# Mutations in a minibinder against a PadR family regulator

The target was a PadR family DNA-binding transcriptional regulator from Actinomycetes, possibly a single domain of the full protein.

Target sequence: MNSVRLLVLGALRRRGRAHGYQVRTDLESWGAHEWSTATSGSVYHALRSMAGKGLLVAHETAPSAAGGPPRTEYELTDAGEQEYLTLLSRALADREPGLDVLGAAIGLIEDLPREQALRMLRERSRAMRDWRTSITAHLPADTDLDTWGPVGEVLSLWLTTADTGAQWTDRLIRRLEEGAFTMADEAADSTE

Starting minibinder, 64 residues: MTEAEEIRADEQQDEFIAKIIALVAELEAAGDPADRPLIAEFKYLISVFYPFRKKVKRERAARR

Predicted starting complex, target first:
């Protein structure tokens, strides 16, 4: 999975119905072209591809107020909504989705119910610890990785990454448990 | 670092890579998609570790 699909679906969910250029502008305002693989070309390609798969419906509309030819508006279908929430949940649960995918998912985290986000992040934390164990279970008890040359540095990097990733994830879990953010369904409760 | 310490490190590395080769075979036979990232990571270790070990062994043989 790459971050472009996740970001495009998130932007459309937020707007409801939008022109492709509005989606591109949203992603640009987030700086996505600097920290992800999102480009104007990849955004328009993702819109067309997902519409062809039934995740979006495409509407031809009148020319914009700035002029130019008629533009296509896009809107999530029910399948598109479900795909978005699945991608978001997967990105939070995977131990190594890629920094751009994880960053996109964290930026969109309020679109999940609090308990679902917690379940996914707990899965991530467990996966990091399981990964660490998968590596260390095969190392002799007296191993000193500092004596293994570059291979020892690769293994040390992986073990450090697992430890740091689990710690970071646990911190976010604690923040969610303490009531950070306004998650899906919580705004509806607070308005009435 | 002593020669004895070098020999111990070599033995540990060889034992580790042999265990990783066997684990990859077991995980591939099981076929669980959840294991695919771990399989890829361990295959990467095998692919770069093996030439490094061969180089080190050649260099130490030349010192005799």
């Amino acid at each position: 999975m790459n971050s472009v699909r996740l970001l495009v679906l998130g932007a459309l969910r937020r707007r409801g119905r939008a022109h492709g250029y509005q989606v591109r502008t949203d992603l640009e305002s987030w700086g996505a072209h600097e920290w992800s693989t999102a480009t104007s070309g990849s955004v328009y390609h993702a819109l067309r591809s997902m519409a062809g798969k039934g995740l979006l419906v495409a509407h031809e509309t009148a020319p914009s107020a700035a002029g130019g030819p008629p533009r296509t508006e896009y809107e999530l279908t029910d399948a598109g909504e479900q795909e978005y929430l699945t991608l978001l949940s997967r990105a939070l649960a995977d131990r190594e989705p890629g920094l751009d995918v994880l960053g996109a998912a964290i930026g969109l985290i309020e679109d999940l119910p609090r308990e679902q986000a917690l379940r996914m992040l707990r899965e991530r934390s467990r996966a990091m610890r399981d990964w660490r164990t998968s590596i260390t279970a095969h190392l002799p008890a007296d191993t000193d990785l500092d004596t293994w040359g570059p291979v020892g540095e690769v293994l040390s990097l992986w073990l450090t990454t697992a430890d740091t990733g689990a710690q970071w994830t646990d911190r976010l879990i604690r923040r969610l448990e303490e009531g950070a953010f306004t998650m899906a369904d919580e705004a509806a409760d607070s308005t009435e | 670092m002593t020669e004895a310490e070098e020999i111990r490190a070599d033995e540990q590395q060889d034992e580790f890579i042999a265990k990783i080769i066997a684990l990859v075979a077991e995980l591939e036979a099981a076929g669980d998609p959840a294991d695919r990232p771990l399989i890829a990571e361990f295959k990467y270790l095998i692919s770069v570790f093996y030439p490094f070990r061969k180089k080190v062994k050649r260099e130490r043989a030349a010192r005799r």

The site was a largely helical surface of the target. It included a hydrophobic patch formed by L139, W148, P150, V151, L155 and W158, along with W131, S134, H138 and the charged loop residues R95 and D142. The binder lay against it with two helices.

Every structure and binding outcome here was computed, and none was measured. Each variant carried one binder mutation and was compared with the working design, the best sequence up to that point.

## Q13T

Binder Q13, in helix 1, rested against target W148. Versus the working design, the Q13T variant was predicted to be the weaker binder, and it was set aside. No reliable bound structure emerged, so its contacts were unknown. Threonine is shorter than glutamine and less favorable in a helix, so it may have fallen short of the tryptophan or unsettled the backbone.

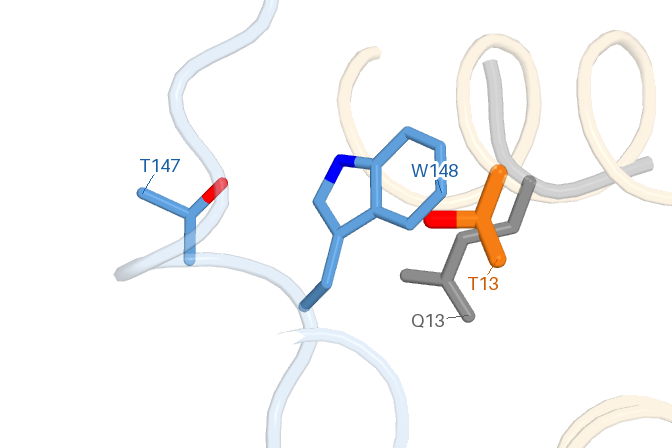
Q13T overlaid on the earlier design's pose, with the old side chain in gray, the new one in orange and target T147 and W148 in blue. The close-ups each come from a single predicted structure, whose polar contacts are dashed; the description keeps to bonds found in a majority of the models.

## F16Q

Binder F16, in helix 1, sat among target H138, L139, W148 and L155. As I read the prediction, F16Q was a large loss for binding. The variant could not be placed on the target with confidence. Glutamine probably made a poor substitute because it offered a polar amide to a mostly nonpolar pocket that had held a broad ring.

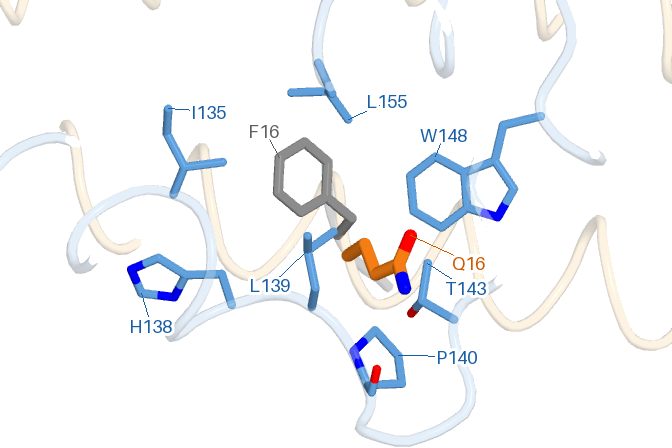
F16Q overlaid on the earlier design's pose, among target H138, L139, W148 and L155.

## P37R

Binder P37, in helix 2, only grazed target R95. With P37R, the resulting binder was expected to hold the target more tightly than the working design did.

R37 formed a salt bridge with target D94 and lay against E96, although it also came near the like charge of R95. Elsewhere, binder R8 and Q12 gained hydrogen bonds to the target backbone at A141 and D142, respectively, and binder E15 met target P140. The long, positive side chain probably gained more from the loop's acidic residues than it lost to repulsion. P37R was carried forward.

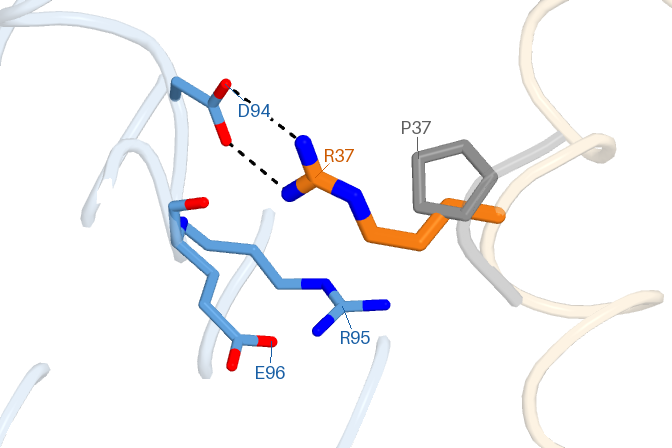
P37R beside target D94, R95 and E96.

## E41M

Binder E41, in helix 2, made a salt bridge with target R95 and a hydrogen bond to W131. It also leaned on W131 and W158, close to the negative charge of target E96. Versus the working design, the E41M variant was predicted to be a far weaker binder, and its bound arrangement was uncertain. Methionine could replace neither of the carboxylate's polar interactions, which likely mattered more than any extra nonpolar surface.

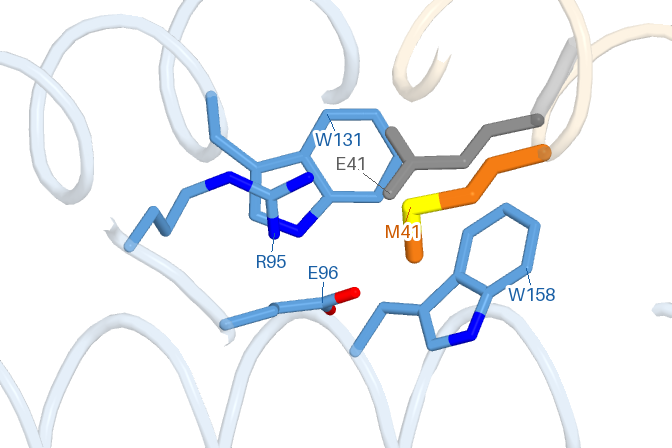
E41M with target R95, E96, W131 and W158.

## F16M

The ring of binder F16 touched target H138, L139, W148 and L155. I read the computed result for F16M as a loss for binding.

M16 kept the other contacts but no longer reached H138. The hydrogen bonds from binder R8 and Q12 to the target backbone disappeared, as did the contact of Q12 with target W148, while binder V48 met target V151 and binder F52 met W148. A flexible hydrophobic chain seemed to fill the pocket less completely than the flat ring.

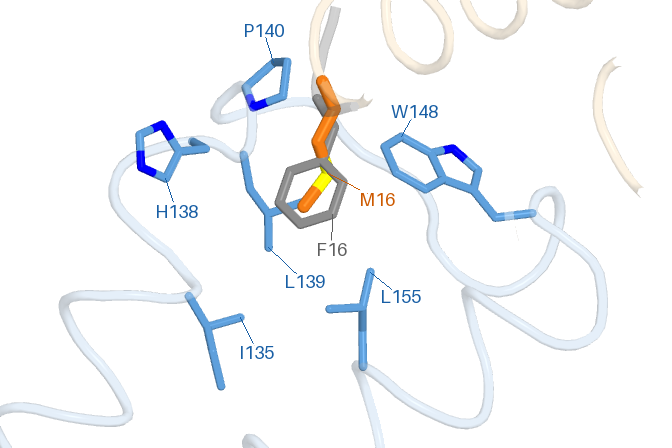
F16M among target H138, L139, W148 and L155.

## R37V

Binder R37 paired with target D94 and lay along E96, near R95. When R37V was evaluated, the result was a looser predicted binder than the working design.

V37 only brushed target R95 and E96. The salt bridge was gone, along with the helix 1 contacts that had arrived with arginine. Binder Y44 and L45 picked up target V154, and binder V48 picked up P150, but these apparently did not make up for a short, uncharged side chain facing the loop.

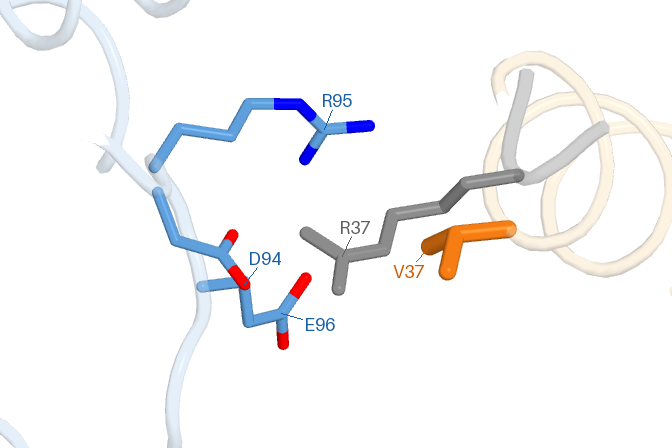
R37V beside target D94, R95 and E96.

## K19Y

Binder K19, in helix 1, lay against target H138. Compared with the working design, the K19Y variant was expected to bind much more weakly. It gave no trustworthy bound structure, so contacts could not explain the result. One possibility was that a rigid ring did not fit where the flexible lysine had passed beside the histidine.

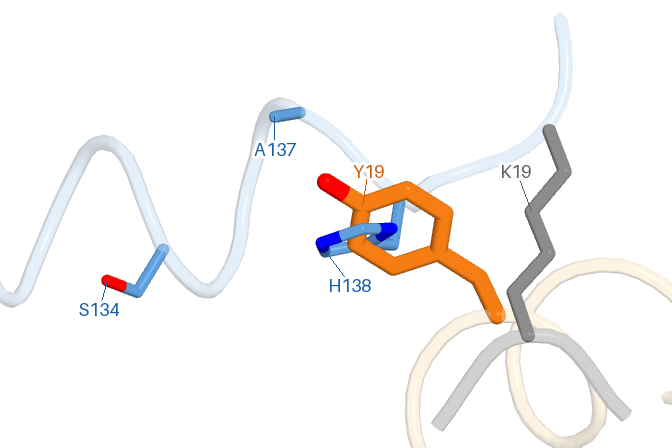
K19Y overlaid on the earlier design's pose, near target S134, A137 and H138.

## E15M

Binder E15, in helix 1, touched target P140. The way I saw it, E15M was a predicted loss for binding.

M15 found no lasting contact with the target. Binder R8 and Q12 lost their hydrogen bonds to the target backbone, and Q12 left target W148, although binder V48 and F52 gained contacts with target V151 and W148, respectively. The mutation may have loosened the seating of helix 1 along the loop that carries P140.

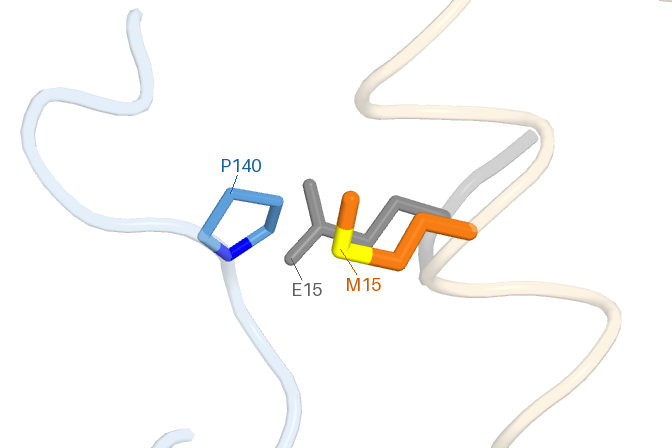
E15M near target P140.

## R37E

Binder R37 offered a positive charge to target D94 while resting on E96. With R37E, the modelled binder held the target more loosely than the working design did.

E37 put a negative charge near both acidic residues, and binder R8 lost its hydrogen bond to the backbone of target A141. Repulsion in place of a salt bridge was the likely cause. Despite target R95, this part of the loop appeared to prefer a positive partner, and R37 stayed.

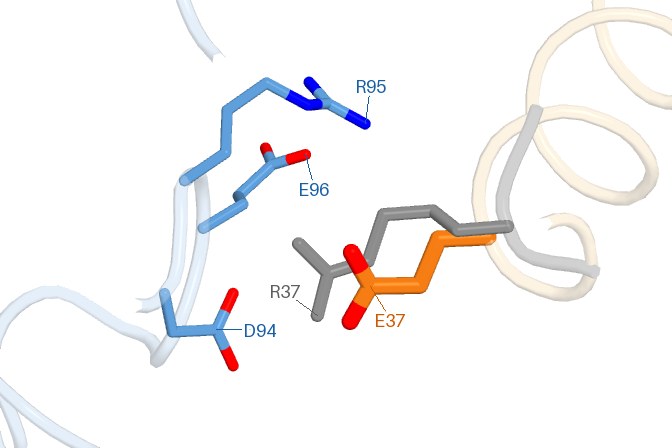
R37E beside target D94, R95 and E96.

## Q13M

Binder Q13 had target W148 as its packing partner. Versus the working design, the Q13M variant was predicted to be the stronger binder.

M13 kept W148 and also reached target V151. Binder L45 gained target V151 and V154, and binder V48 gained P150, while the helix 1 contacts that had accompanied P37R were lost. Taken with the threonine result, this suggested that the position rewarded a long, nonpolar side chain able to stretch across the hydrophobic patch. Q13M joined P37R in the working design.

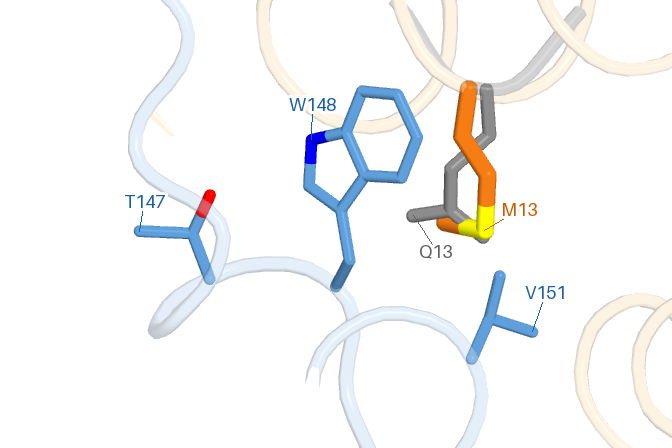
Q13M with target T147, W148 and V151.

## E41D

Binder E41 used its carboxylate to engage target R95 and W131, and its side chain lay against W131 and W158. To my eye, the prediction made E41D a non-event for binding.

D41 preserved the salt bridge, the hydrogen bond and the W158 contact, and it remained near target E96. It gave up packing against W131, while binder A9 and Y44 gained target T147 and V154, respectively. Set beside E41M, this implied that the acidic group mattered more than side-chain length. The working design kept E41.

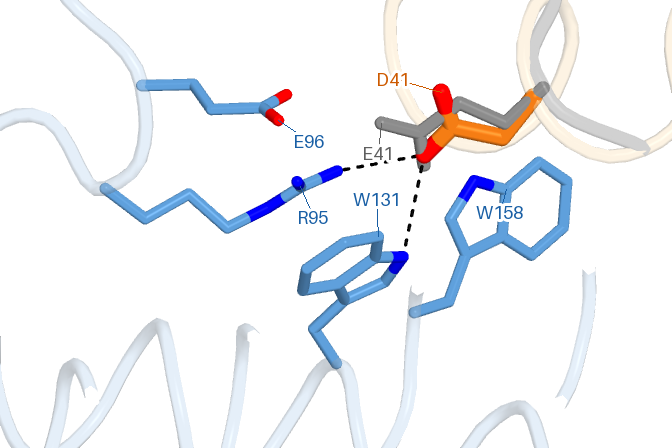
E41D with target R95, E96, W131 and W158.

## F16L

Binder F16 spanned the pocket lined by target H138, L139, W148 and L155. Evaluating F16L gave a binder with a looser predicted hold than the working design.

L16 still touched H138, L139 and W148 but missed L155. Binder I20 also lost target H138, and binder L45 lost V151. Leucine was suitably hydrophobic but probably too short to fill the space.

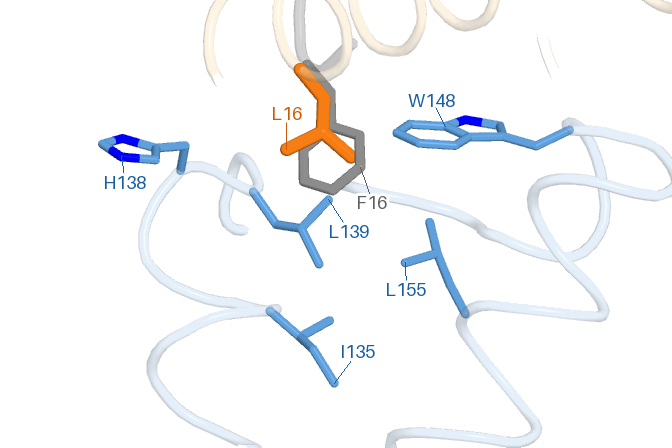
F16L among target H138, L139, W148 and L155.

## F16V

Binder F16 remained in contact with target H138, L139, W148 and L155. Against the working design, the F16V variant was computed to be by far the weaker binder. Its position on the target could not be reliably assigned. Valine is smaller than leucine and branches next to the backbone, so it may have left a larger cavity while also destabilizing the helix.

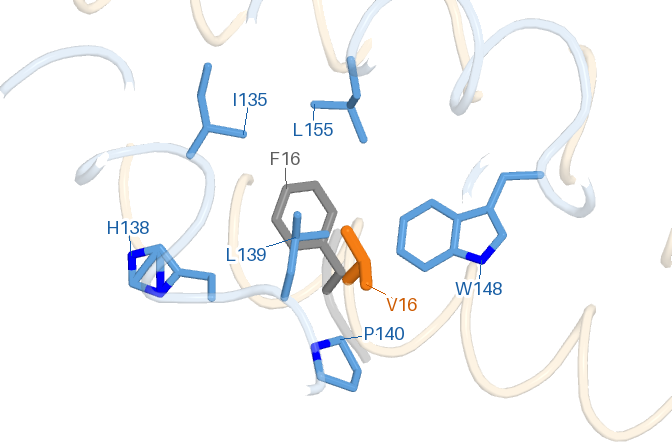
F16V overlaid on the earlier design's pose, among target H138, L139, W148 and L155.

## I21V

Binder I21, in helix 1, had no persistent contact with the target. I took the prediction for I21V as essentially no change in binding. V21 also stayed clear of the target, which probably explained why removing a methylene group mattered so little. The working design kept I21.

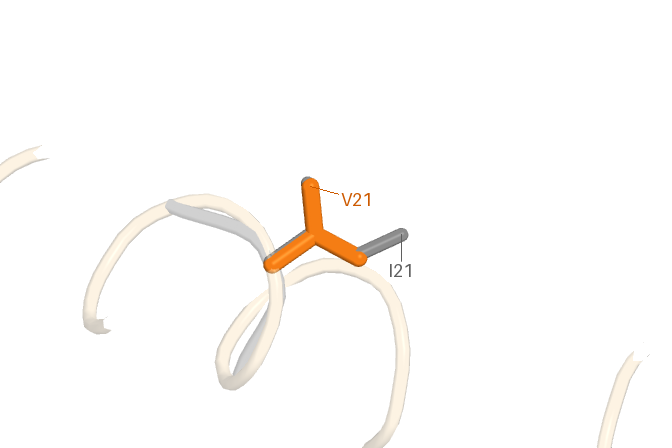
I21V, with no target residue close enough to be drawn.

## L45M

Binder L45, in helix 2, nestled against target V151, V154, L155 and W158. With L45M, the resulting binder was expected to be looser than the working design.

M45 touched the same residues, so its own contacts did not explain the drop. Elsewhere, binder M13 lost target V151, and binder V48 lost P150 and V151. Binder A9 gained target T147, and binder Q12 gained hydrogen bonds to W148 and the backbone of D142. Leucine's compact, branched shape may have better supported the surrounding hydrophobic packing.

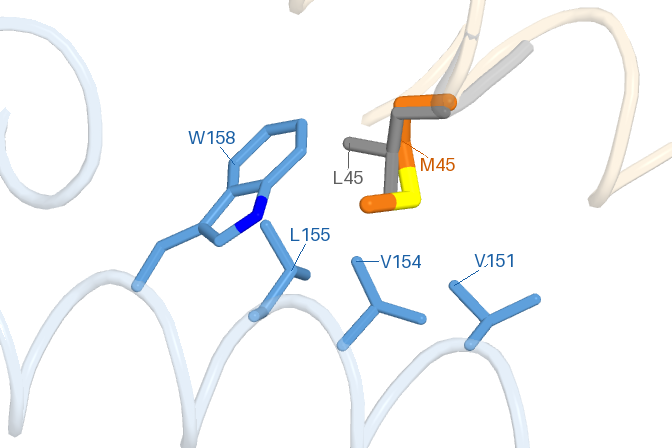
L45M with target V151, V154, L155 and W158.

## F16Y

Binder F16 met target H138, L139, W148 and L155 through its aromatic ring. Versus the working design, the F16Y variant was predicted to be the stronger binder.

Y16 retained all of those contacts and added a hydrogen bond to the backbone of target I135, although binder I20 lost its contact with H138. Tyrosine likely suited the pocket because it preserved the ring while placing a hydroxyl within reach of a backbone partner. F16Y was carried forward.

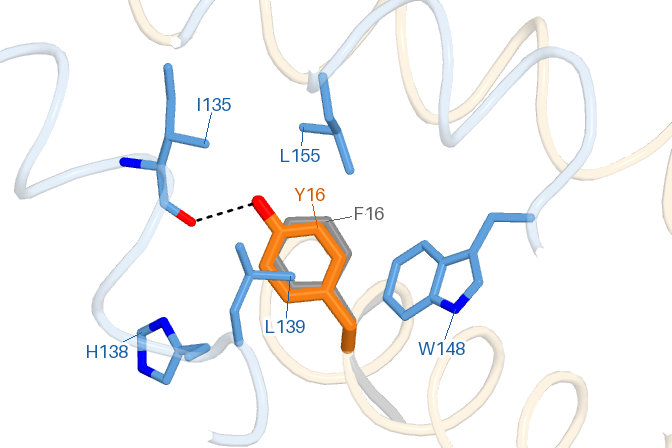
F16Y among target I135, H138, L139, W148 and L155.

## The design with Q13M, F16Y and P37R

The best design overall combined Q13M, F16Y and P37R. It was predicted to bind far better than the starting design, and its interface was modelled with confidence.

Final sequence: MTEAEEIRADEQMDEYIAKIIALVAELEAAGDPADRRLIAEFKYLISVFYPFRKKVKRERAARR

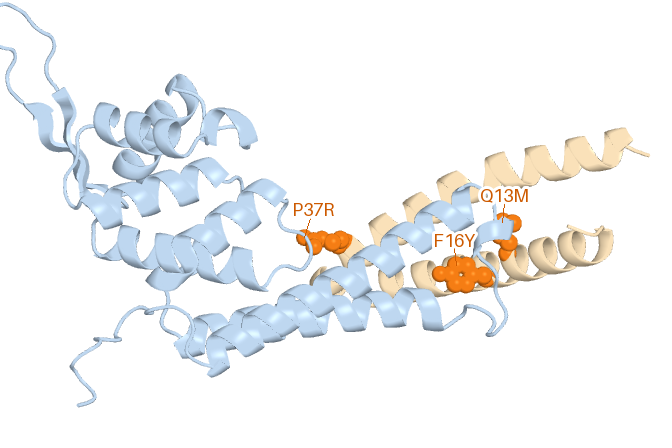
The whole final complex, with the target in pale blue, the binder in pale orange and the side chains changed by Q13M, F16Y and P37R as orange spheres.

## What the predictions favored for this target

On binder helix 1, the predictions favored an aromatic ring at position 16, in the pocket of target H138, L139, W148 and L155. Tyrosine, with its hydrogen bond to the I135 backbone, did best. Methionine and leucine fell below phenylalanine, and glutamine and valine fell far below it. Binder position 13 favored the long, nonpolar methionine against target W148 and V151, while the short threonine did worse than glutamine.

On binder helix 2, they favored matched charges: arginine at 37 for target D94, and either glutamate or aspartate at 41 for target R95 and W131. At binder position 45, leucine was preferred to methionine against target V151, V154, L155 and W158.

The predictions argued against shrinking the side chain at binder position 16, removing or reversing the charge at 37, and giving up the acid at 41. They also argued against assuming that a lightly contacting residue is free to change, since E15M lowered predicted binding and K19Y lowered it sharply. Added hydrophobicity appeared to help where it reached the target's nonpolar patch, with the binder's charged contact residues left in place.